Scientist: The target is ribonuclease HI from Bacillaceae, an enzyme that cuts the RNA strand of RNA-DNA hybrids.

Its sequence is: MIHVYTDGASAGNPGPSGAGLVFLKDGEAQEFRFHLGDKTNHEAEFAAVDIALEICLQKEWQQVAVRTDSKLVSDSIEKGHVKTKAYAGYLCSILDKIAQLELFFIMWVPSKQNKKADELARLAIREPKRLFR

The starting design is a 91-residue minibinder: MSRKERFRKNFKIIRKYKKEVIKLLGKSNLEKEEMIKKVREGVKELKKLNLPLEVKMQLVKLMFVYLGGPRKISDKEEEELLKEFKKVLKQ

Modelled complex:
Amino acid sequence: MIHVYTDGASAGNPGPSGAGLVFLKDGEAQEFRFHLGDKTNHEAEFAAVDIALEICLQKEWQQVAVRTDSKLVSDSIEKGHVKTKAYAGYLCSILDKIAQLELFFIMWVPSKQNKKADELARLAIREPKRLFR
Amino acid sequence: MSRKERFRKNFKIIRKYKKEVIKLLGKSNLEKEEMIKKVREGVKELKKLNLPLEVKMQLVKLMFVYLGGPRKISDKEEEELLKEFKKVLKQ
């Protein structure tokens, strides 16, 4: 099972944004951060999960538990639906990636339990060359 | 049944039972030994349910994700326990 903590951060709403990711495997942490361009806070949170899942697929990690401090993201993924049209494209991309996994769990966590992912996301706001590709 | 259809069916079942599993387990920040004890209690309850073995095993993995978090138990220890629980749930 691969565990990943995700966070999205934005300097403004919308504004320059970053994604922070912490992967835990066999007691070892792998940290990633990416600049997202201009996004709202909620868009950055969705984008962070979408990038985390893309990395999982690229690494052929088939059993994944994602932890986010965004209730909007966790609820939207669990329901398979989001009312706000601005997030529908992100959710569609996420659900398509989840369908390629053997096993997927989404868990909400308090922000206090997501500090490293938040730190990475905030750093990436000021790193416009650190794009995810 | 296609891979996507099987995943969607299982995902709906996991979502249905997730709240019940969390309610059964209670507190999520347990020491390793107490976590394992709670998972064993959860396995006993799962055995009573008329669900496919695959789904029951997915729910056991959910219990570990909820109770222990990624830093409470090694992947090797979890795999050994999952093998034990699979035998119990087959009976």

Where on the target does it sit?

Colleague: It covers a patch of beta sheet around target F105 and M107, along with neighboring helices that carry target I77, E78 and A99. The binder's helices 1 and 3 supply most of the contacts. All structures here are predicted, and every verdict on binding is computed from them rather than measured. Each design is compared with the parent sequence, meaning the best one so far.

Scientist: The first design is R15N, in helix 1. Binder R15 lies against target E78 and hydrogen bonds to its backbone. What happens?

Colleague: It ranks better and becomes the parent sequence. N15 still rests on target E78, without the hydrogen bond, and binder D75 loses its bond to the backbone of target D26. These contacts don't explain the gain.

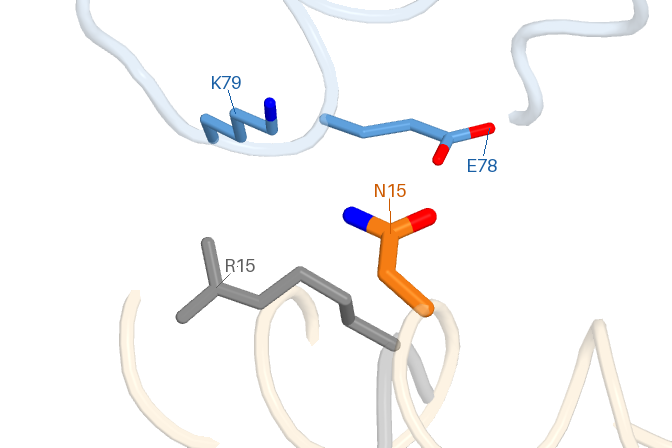
R15N is shown near target E78 and K79, with the old side chain gray, the new one orange and target residues blue. Throughout, dashed lines are the polar contacts of just the one model drawn; only those that persist from model to model count as bonds in the text.

Scientist: What about F11Y/K86E? Binder F11, in helix 1, touches target I77 and F104, while K86, in helix 4, has no lasting contact.

Colleague: The ranking hardly moves, so neither mutation is kept. Y11 stays against target F104 and hydrogen bonds to the backbone of target I77. That bond may only repay the cost of taking the hydroxyl out of water.

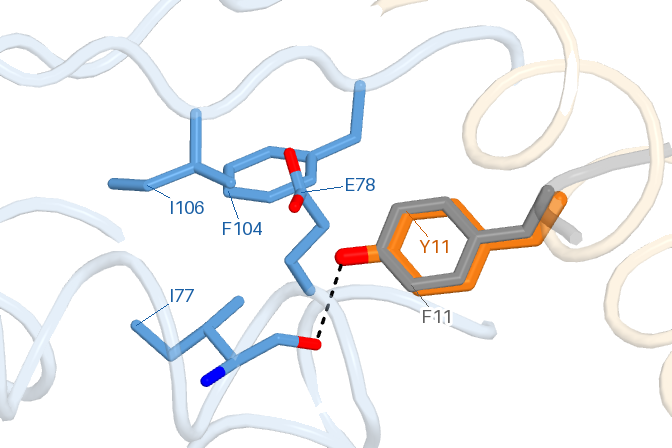
F11Y is shown with target I77, E78, F104 and I106.

Scientist: Next is K18R/D75L. Binder K18, in helix 1, forms a salt bridge with target E78, hydrogen bonds to the target I106 backbone and touches target M107. Binder D75, in helix 4, sits against the similarly charged target D26.

Colleague: The calculation strongly disfavors this pair, and it is dropped. R18 keeps the salt bridge and hydrogen bond but no longer nestles against target E78 and M107, while L75 touches target D26. Arginine's broad tip may fit less well than lysine's, though either mutation could be responsible.

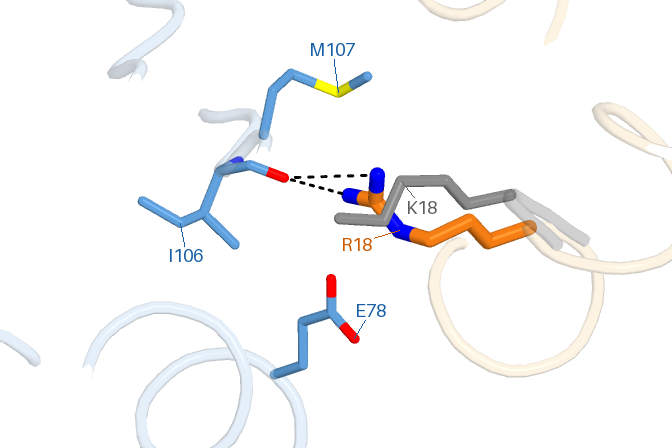
K18R is shown with target E78, I106 and M107.

Scientist: How does F7V/F11Y fare? In helix 1, binder F7 leans on target I98 and A99, and F11 on target I77 and F104.

Colleague: It is favored, and both mutations join the parent sequence. V7 touches target A99 and L101, and Y11 again bonds to the target I77 backbone. Nearby, binder K4 gains a salt bridge with target D96, binder R8 reaches target A99, and binder N15 bonds to the target E78 backbone. A smaller residue at position 7 may let the helix settle more closely, but F7V isn't seen alone.

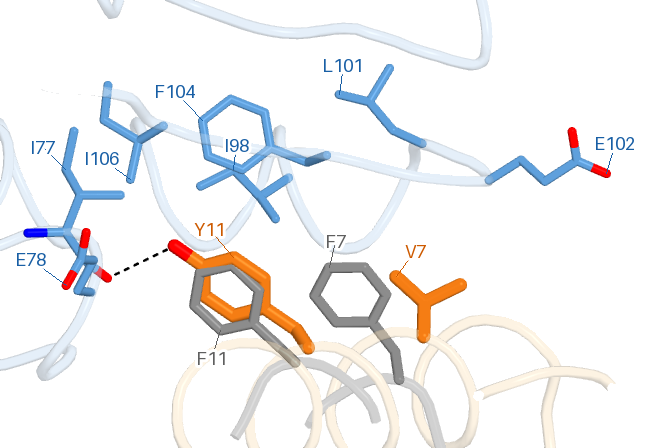
F7V/F11Y is shown with target I77, E78, I98, L101 and F104 among the surrounding residues.

Scientist: And R71K? Binder R71 is in a loop and only grazes target L24.

Colleague: That comes out about level, so the parent sequence stands. K71 hydrogen bonds to target Y5, but a bond from a flexible side chain, competing with water, may be worth little.

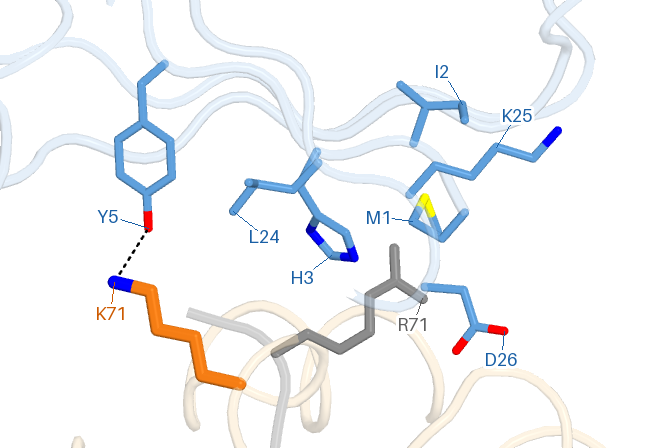
R71K is shown with nearby target residues, including H3, Y5 and L24.

Scientist: L62F/L67A changes helix 3. Binder L62 rests on target F105, and binder L67 makes no persistent contact. How does it rank?

Colleague: Better, and both mutations are carried forward. F62 spans target F105 and M107, and binder V65 gains contact with target H3. Meanwhile, binder K18 loses its packing against target E78 and M107, and binder Y66 also leaves target M107. The larger ring plausibly covers this hydrophobic patch more fully, although an indirect contribution from L67A can't be excluded.

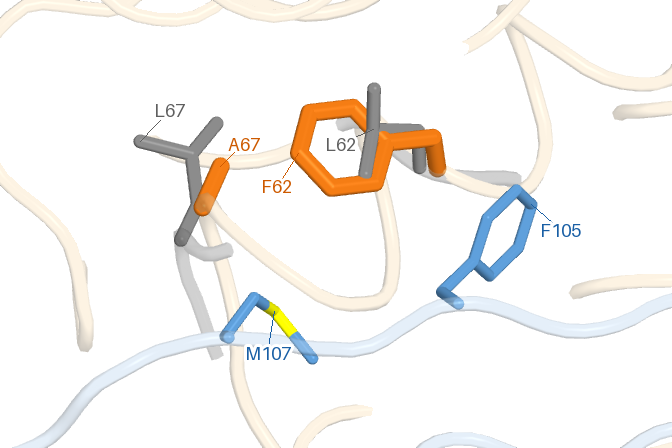
L62F/L67A is shown with target F105 and M107.

Scientist: Then comes I14V/R71K. Binder I14, in helix 1, contacts target F105, and binder R71 now brushes target L24, G27, E28 and A29.

Colleague: There is no real change, and neither is adopted. V14 still reaches target F105, while K71 has no stable partner. The extra carbon of isoleucine and the arginine's light contacts both seem dispensable.

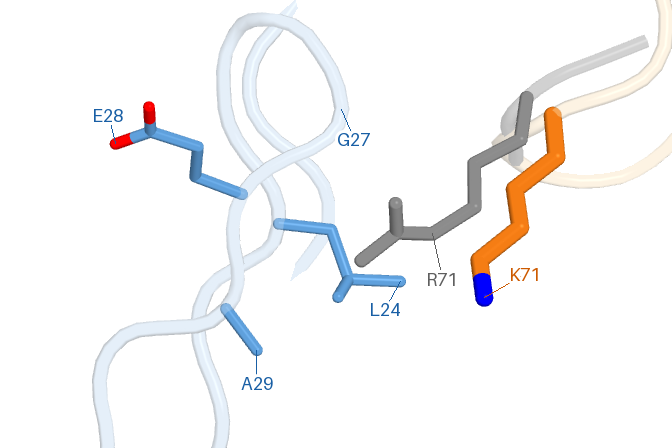
R71K is shown with target L24, G27, E28 and A29.

Scientist: What does F62I/P70N do? Binder F62 covers target F105 and M107, and binder P70, in the loop, lies on target H3 and L24.

Colleague: It ranks far worse and is discarded. I62 retains only target F105, and N70 has no lasting contact. Binder I14 and K61 both come off target F105, and the binder V65 backbone loses its hydrogen bond to target R67. New contacts from binder Q58 to the target E102 backbone and from binder Y66 to target M107 don't compensate. Losing the aromatic ring, the rigid proline or both may shift the whole interface.

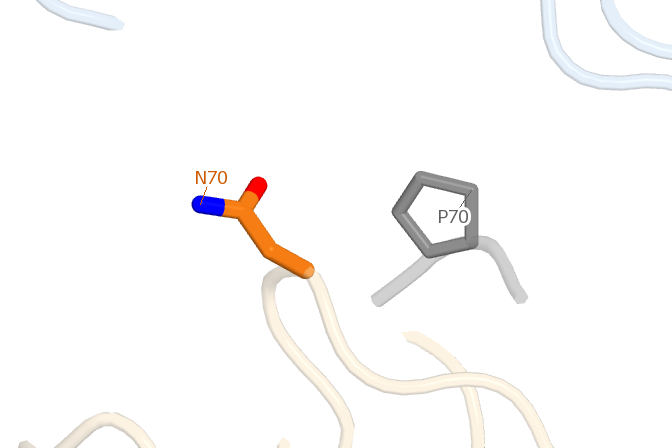
P70N is shown with the old binder overlaid on the new pose and no target residue near enough to draw.

Scientist: Consider K61Y/F62L. Binder K61, in helix 3, hydrogen bonds to target Q63 and lies along target L103 and F105, beside binder F62 on target F105 and M107.

Colleague: This design is heavily disfavored, so the parent sequence stays. Y61 touches target M1, Q63, L103 and F105 but lacks the hydrogen bond. L62 doesn't reach target M107, and binder V65 leaves target H3, although binder K18, Y66 and R71 regain some packing. The result fits a preference for phenylalanine at 62, but the lost bond could matter too.

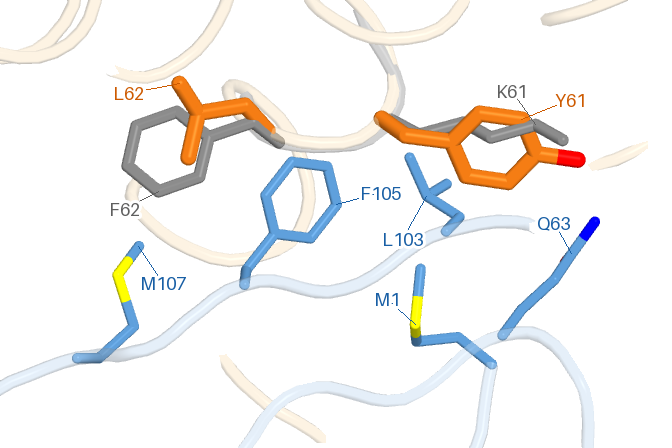
K61Y/F62L is shown with target M1, Q63, L103, F105 and M107.

Scientist: What about K18E alone? Binder K18 still pairs with target E78 and bonds to the target I106 backbone.

Colleague: The ranking is much worse, and lysine is retained. E18 loses both interactions and puts a negative charge beside target E78. The bridge from binder K4 to target D96 also goes, as does the packing of binder N15 against target E78. Repulsion is a likely cause, and a carboxylate also can't donate a hydrogen bond as lysine does.

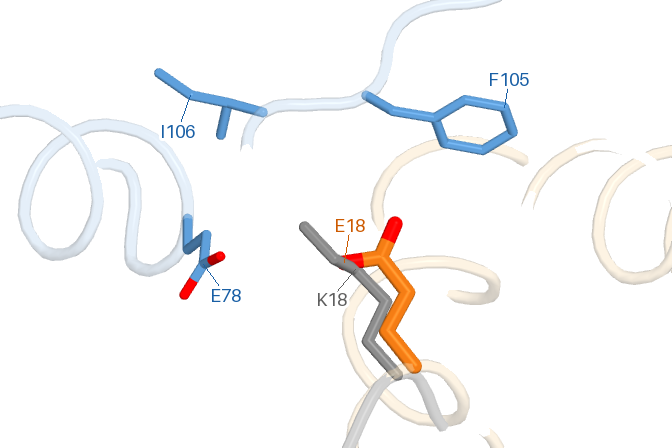
K18E is shown with target E78, F105 and I106.

Scientist: K18R/F62Y changes the lysine that meets target E78 and I106, and the ring over target F105 and M107. What is the verdict?

Colleague: It is disfavored by a wide margin and isn't kept. R18 bridges to target E78 but misses the backbone bond. Y62 touches the same residues as phenylalanine, and binder Y66 returns to target M107, but binder K4, Y11 and N15 each lose an interaction. Both designs with R18 fare badly, suggesting that positive charge alone isn't enough, though neither isolates the arginine.

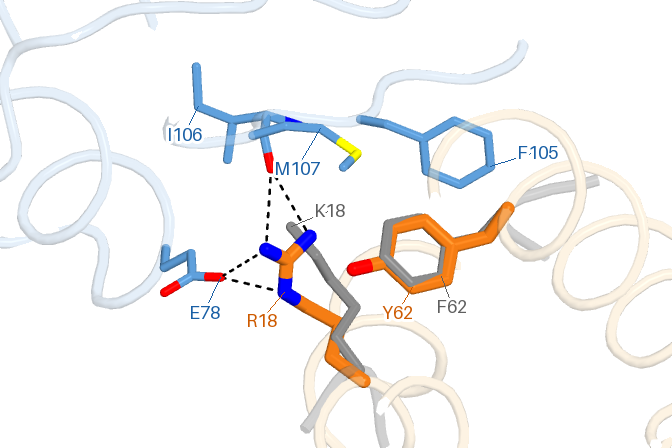
K18R/F62Y is shown with target E78, F105, I106 and M107.

Scientist: Now take K4E/Y11F. Binder K4, in helix 1, bridges to target D96 and touches target A99 and Q100. Binder Y11 bonds to the target I77 backbone and sits among target I77, I98 and F104.

Colleague: It roughly ties with the parent sequence, which stays in place. E4 touches only target A99, and binder V65 loses target A65. F11 preserves the ring's contacts without the hydrogen bond, so the ring probably matters more than the hydroxyl.

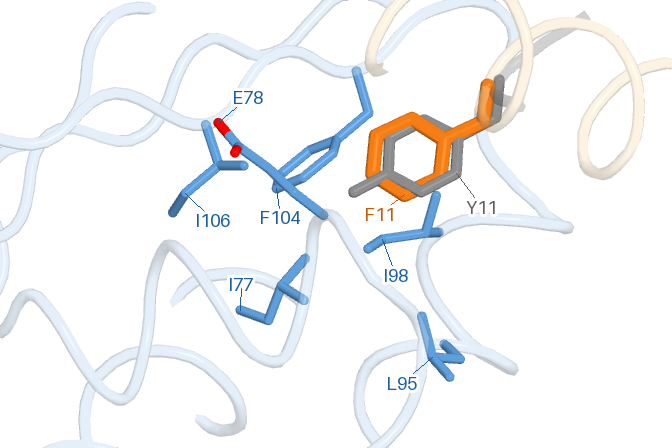
Y11F is shown with target I77, E78, L95, I98, F104 and I106.

Scientist: And Y11M, replacing that same tyrosine against target I77, I98 and F104?

Colleague: That ranks far worse, so tyrosine remains. M11 holds on to target I98 alone, and binder R8 slips off target A99. Methionine is hydrophobic, but its thin, flexible chain apparently can't fill this space as a flat ring does.

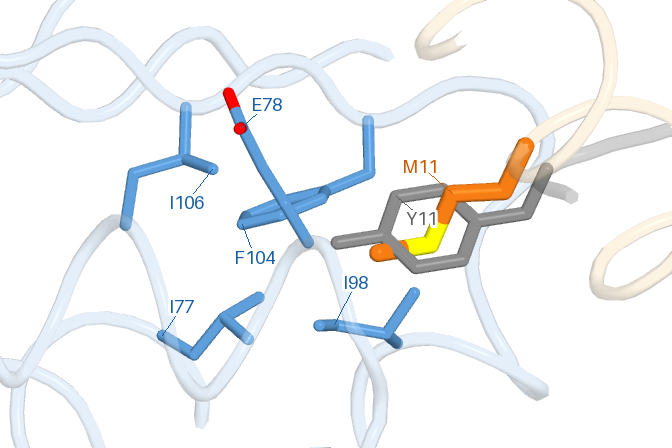
Y11M is shown with target I77, E78, I98, F104 and I106.

Scientist: How about K4R/K61R? Binder K4 meets target D96, A99 and Q100, and binder K61 meets target Q63, L103 and F105.

Colleague: The calculation has no clear preference, and the lysines stay. Each arginine reproduces the old contacts, including the salt bridge to target D96 and the hydrogen bond to target Q63, which probably explains the tie.

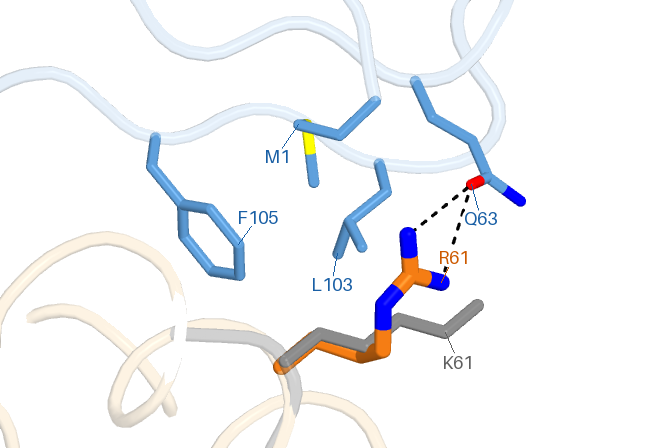
K61R is shown with target M1, Q63, L103 and F105.

Scientist: Y11E/R71A replaces the ring on target I77, I98 and F104, and the loop arginine that skims target L24 and its neighbors. Where does it land?

Colleague: Far below the parent sequence, so it is set aside. E11 only brushes target I98, and A71 does the same to target G27. Binder R3 loses its hydrogen bond to target Q62, and binder V7 and R8 leave target A99, while binder D75 gains contact with target D26. Since position 71 tolerates lysine, the likelier cause is a charge replacing the ring in hydrophobic surroundings.

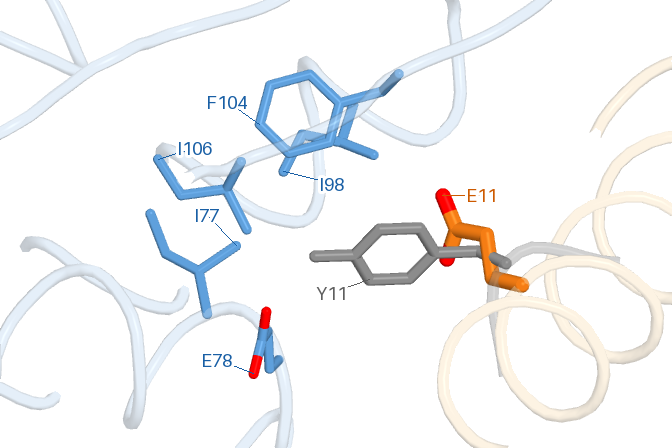
Y11E is shown with target I77, E78, I98, F104 and I106.

Scientist: What happens with K4L/K18N? Binder K4 forms its salt bridge with target D96, and binder K18 engages target E78 and I106.

Colleague: The pair is strongly disfavored and goes no further. L4 makes glancing contact with target A99 and Q100, N18 has no steady partner, and binder R3 loses a bond to the target Q100 backbone. Asparagine is neutral and probably too short to do lysine's job, though K4L may contribute.

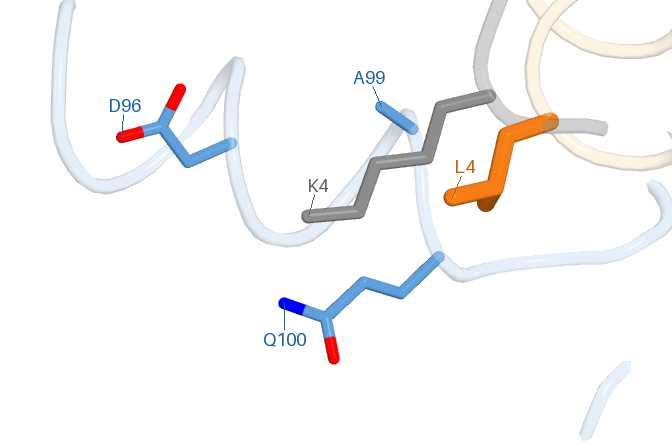
K4L is shown with target D96, A99 and Q100.

Scientist: And K4E by itself, changing the lysine that bridges to target D96 and touches target A99 and Q100?

Colleague: The ranking is essentially unchanged, and so the parent sequence stands. E4 keeps only its contact with target A99. This salt bridge appears to add little, whereas the same charge reversal at binder position 18 is very costly.

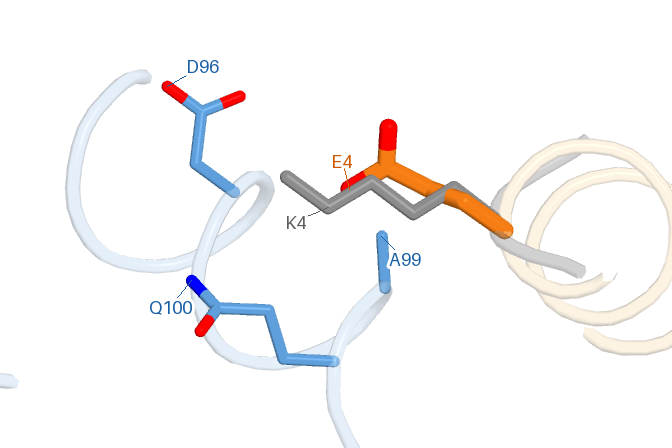
K4E is shown with target D96, A99 and Q100.

Scientist: Which design is best overall?

Colleague: The one carrying F7V/F11Y/R15N/L62F/L67A. It ranks far better than the start, and its interface is predicted with confidence.

Its sequence is: MSRKERVRKNYKIINKYKKEVIKLLGKSNLEKEEMIKKVREGVKELKKLNLPLEVKMQLVKFMFVYAGGPRKISDKEEEELLKEFKKVLKQ

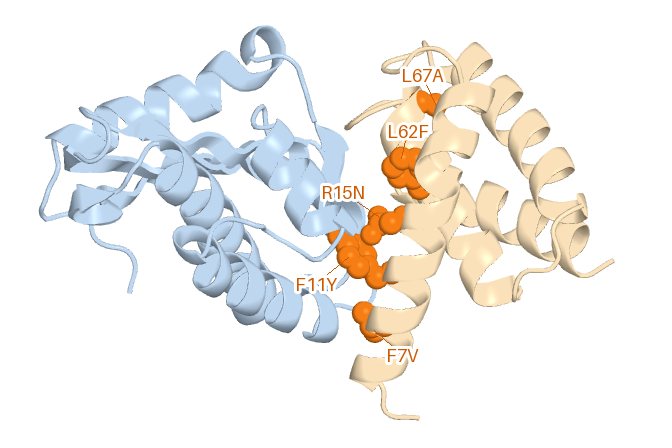
The whole final complex is shown with the target pale blue, the binder pale orange and the side chains that differ from the start as orange spheres.

Scientist: So what does this target want from a binder?

Colleague: The predictions favor an aromatic ring, tyrosine or phenylalanine, at binder position 11 against target I77, I98 and F104. They also favor lysine at binder position 18, reaching both target E78 and the target I106 backbone. Single mutations support the importance of both positions, and also favor asparagine over arginine at binder position 15.

Paired mutations suggest, less firmly, phenylalanine at binder position 62 across target F105 and M107, and a small hydrophobic residue at binder position 7 beside target A99. The best design also keeps binder V65 on the sheet, binder K61 bonded to target Q63, where arginine serves too, and binder P70 on target H3 and L24.

On the binder, the predictions argue against methionine or glutamate at 11 and against glutamate at 18. Designs with arginine or asparagine at 18, or with isoleucine, leucine or tyrosine replacing F62, also rank far worse, though each carries a second mutation. There is more freedom at position 4, which accepts either charge, at 14, which accepts valine, and at 71, which accepts lysine.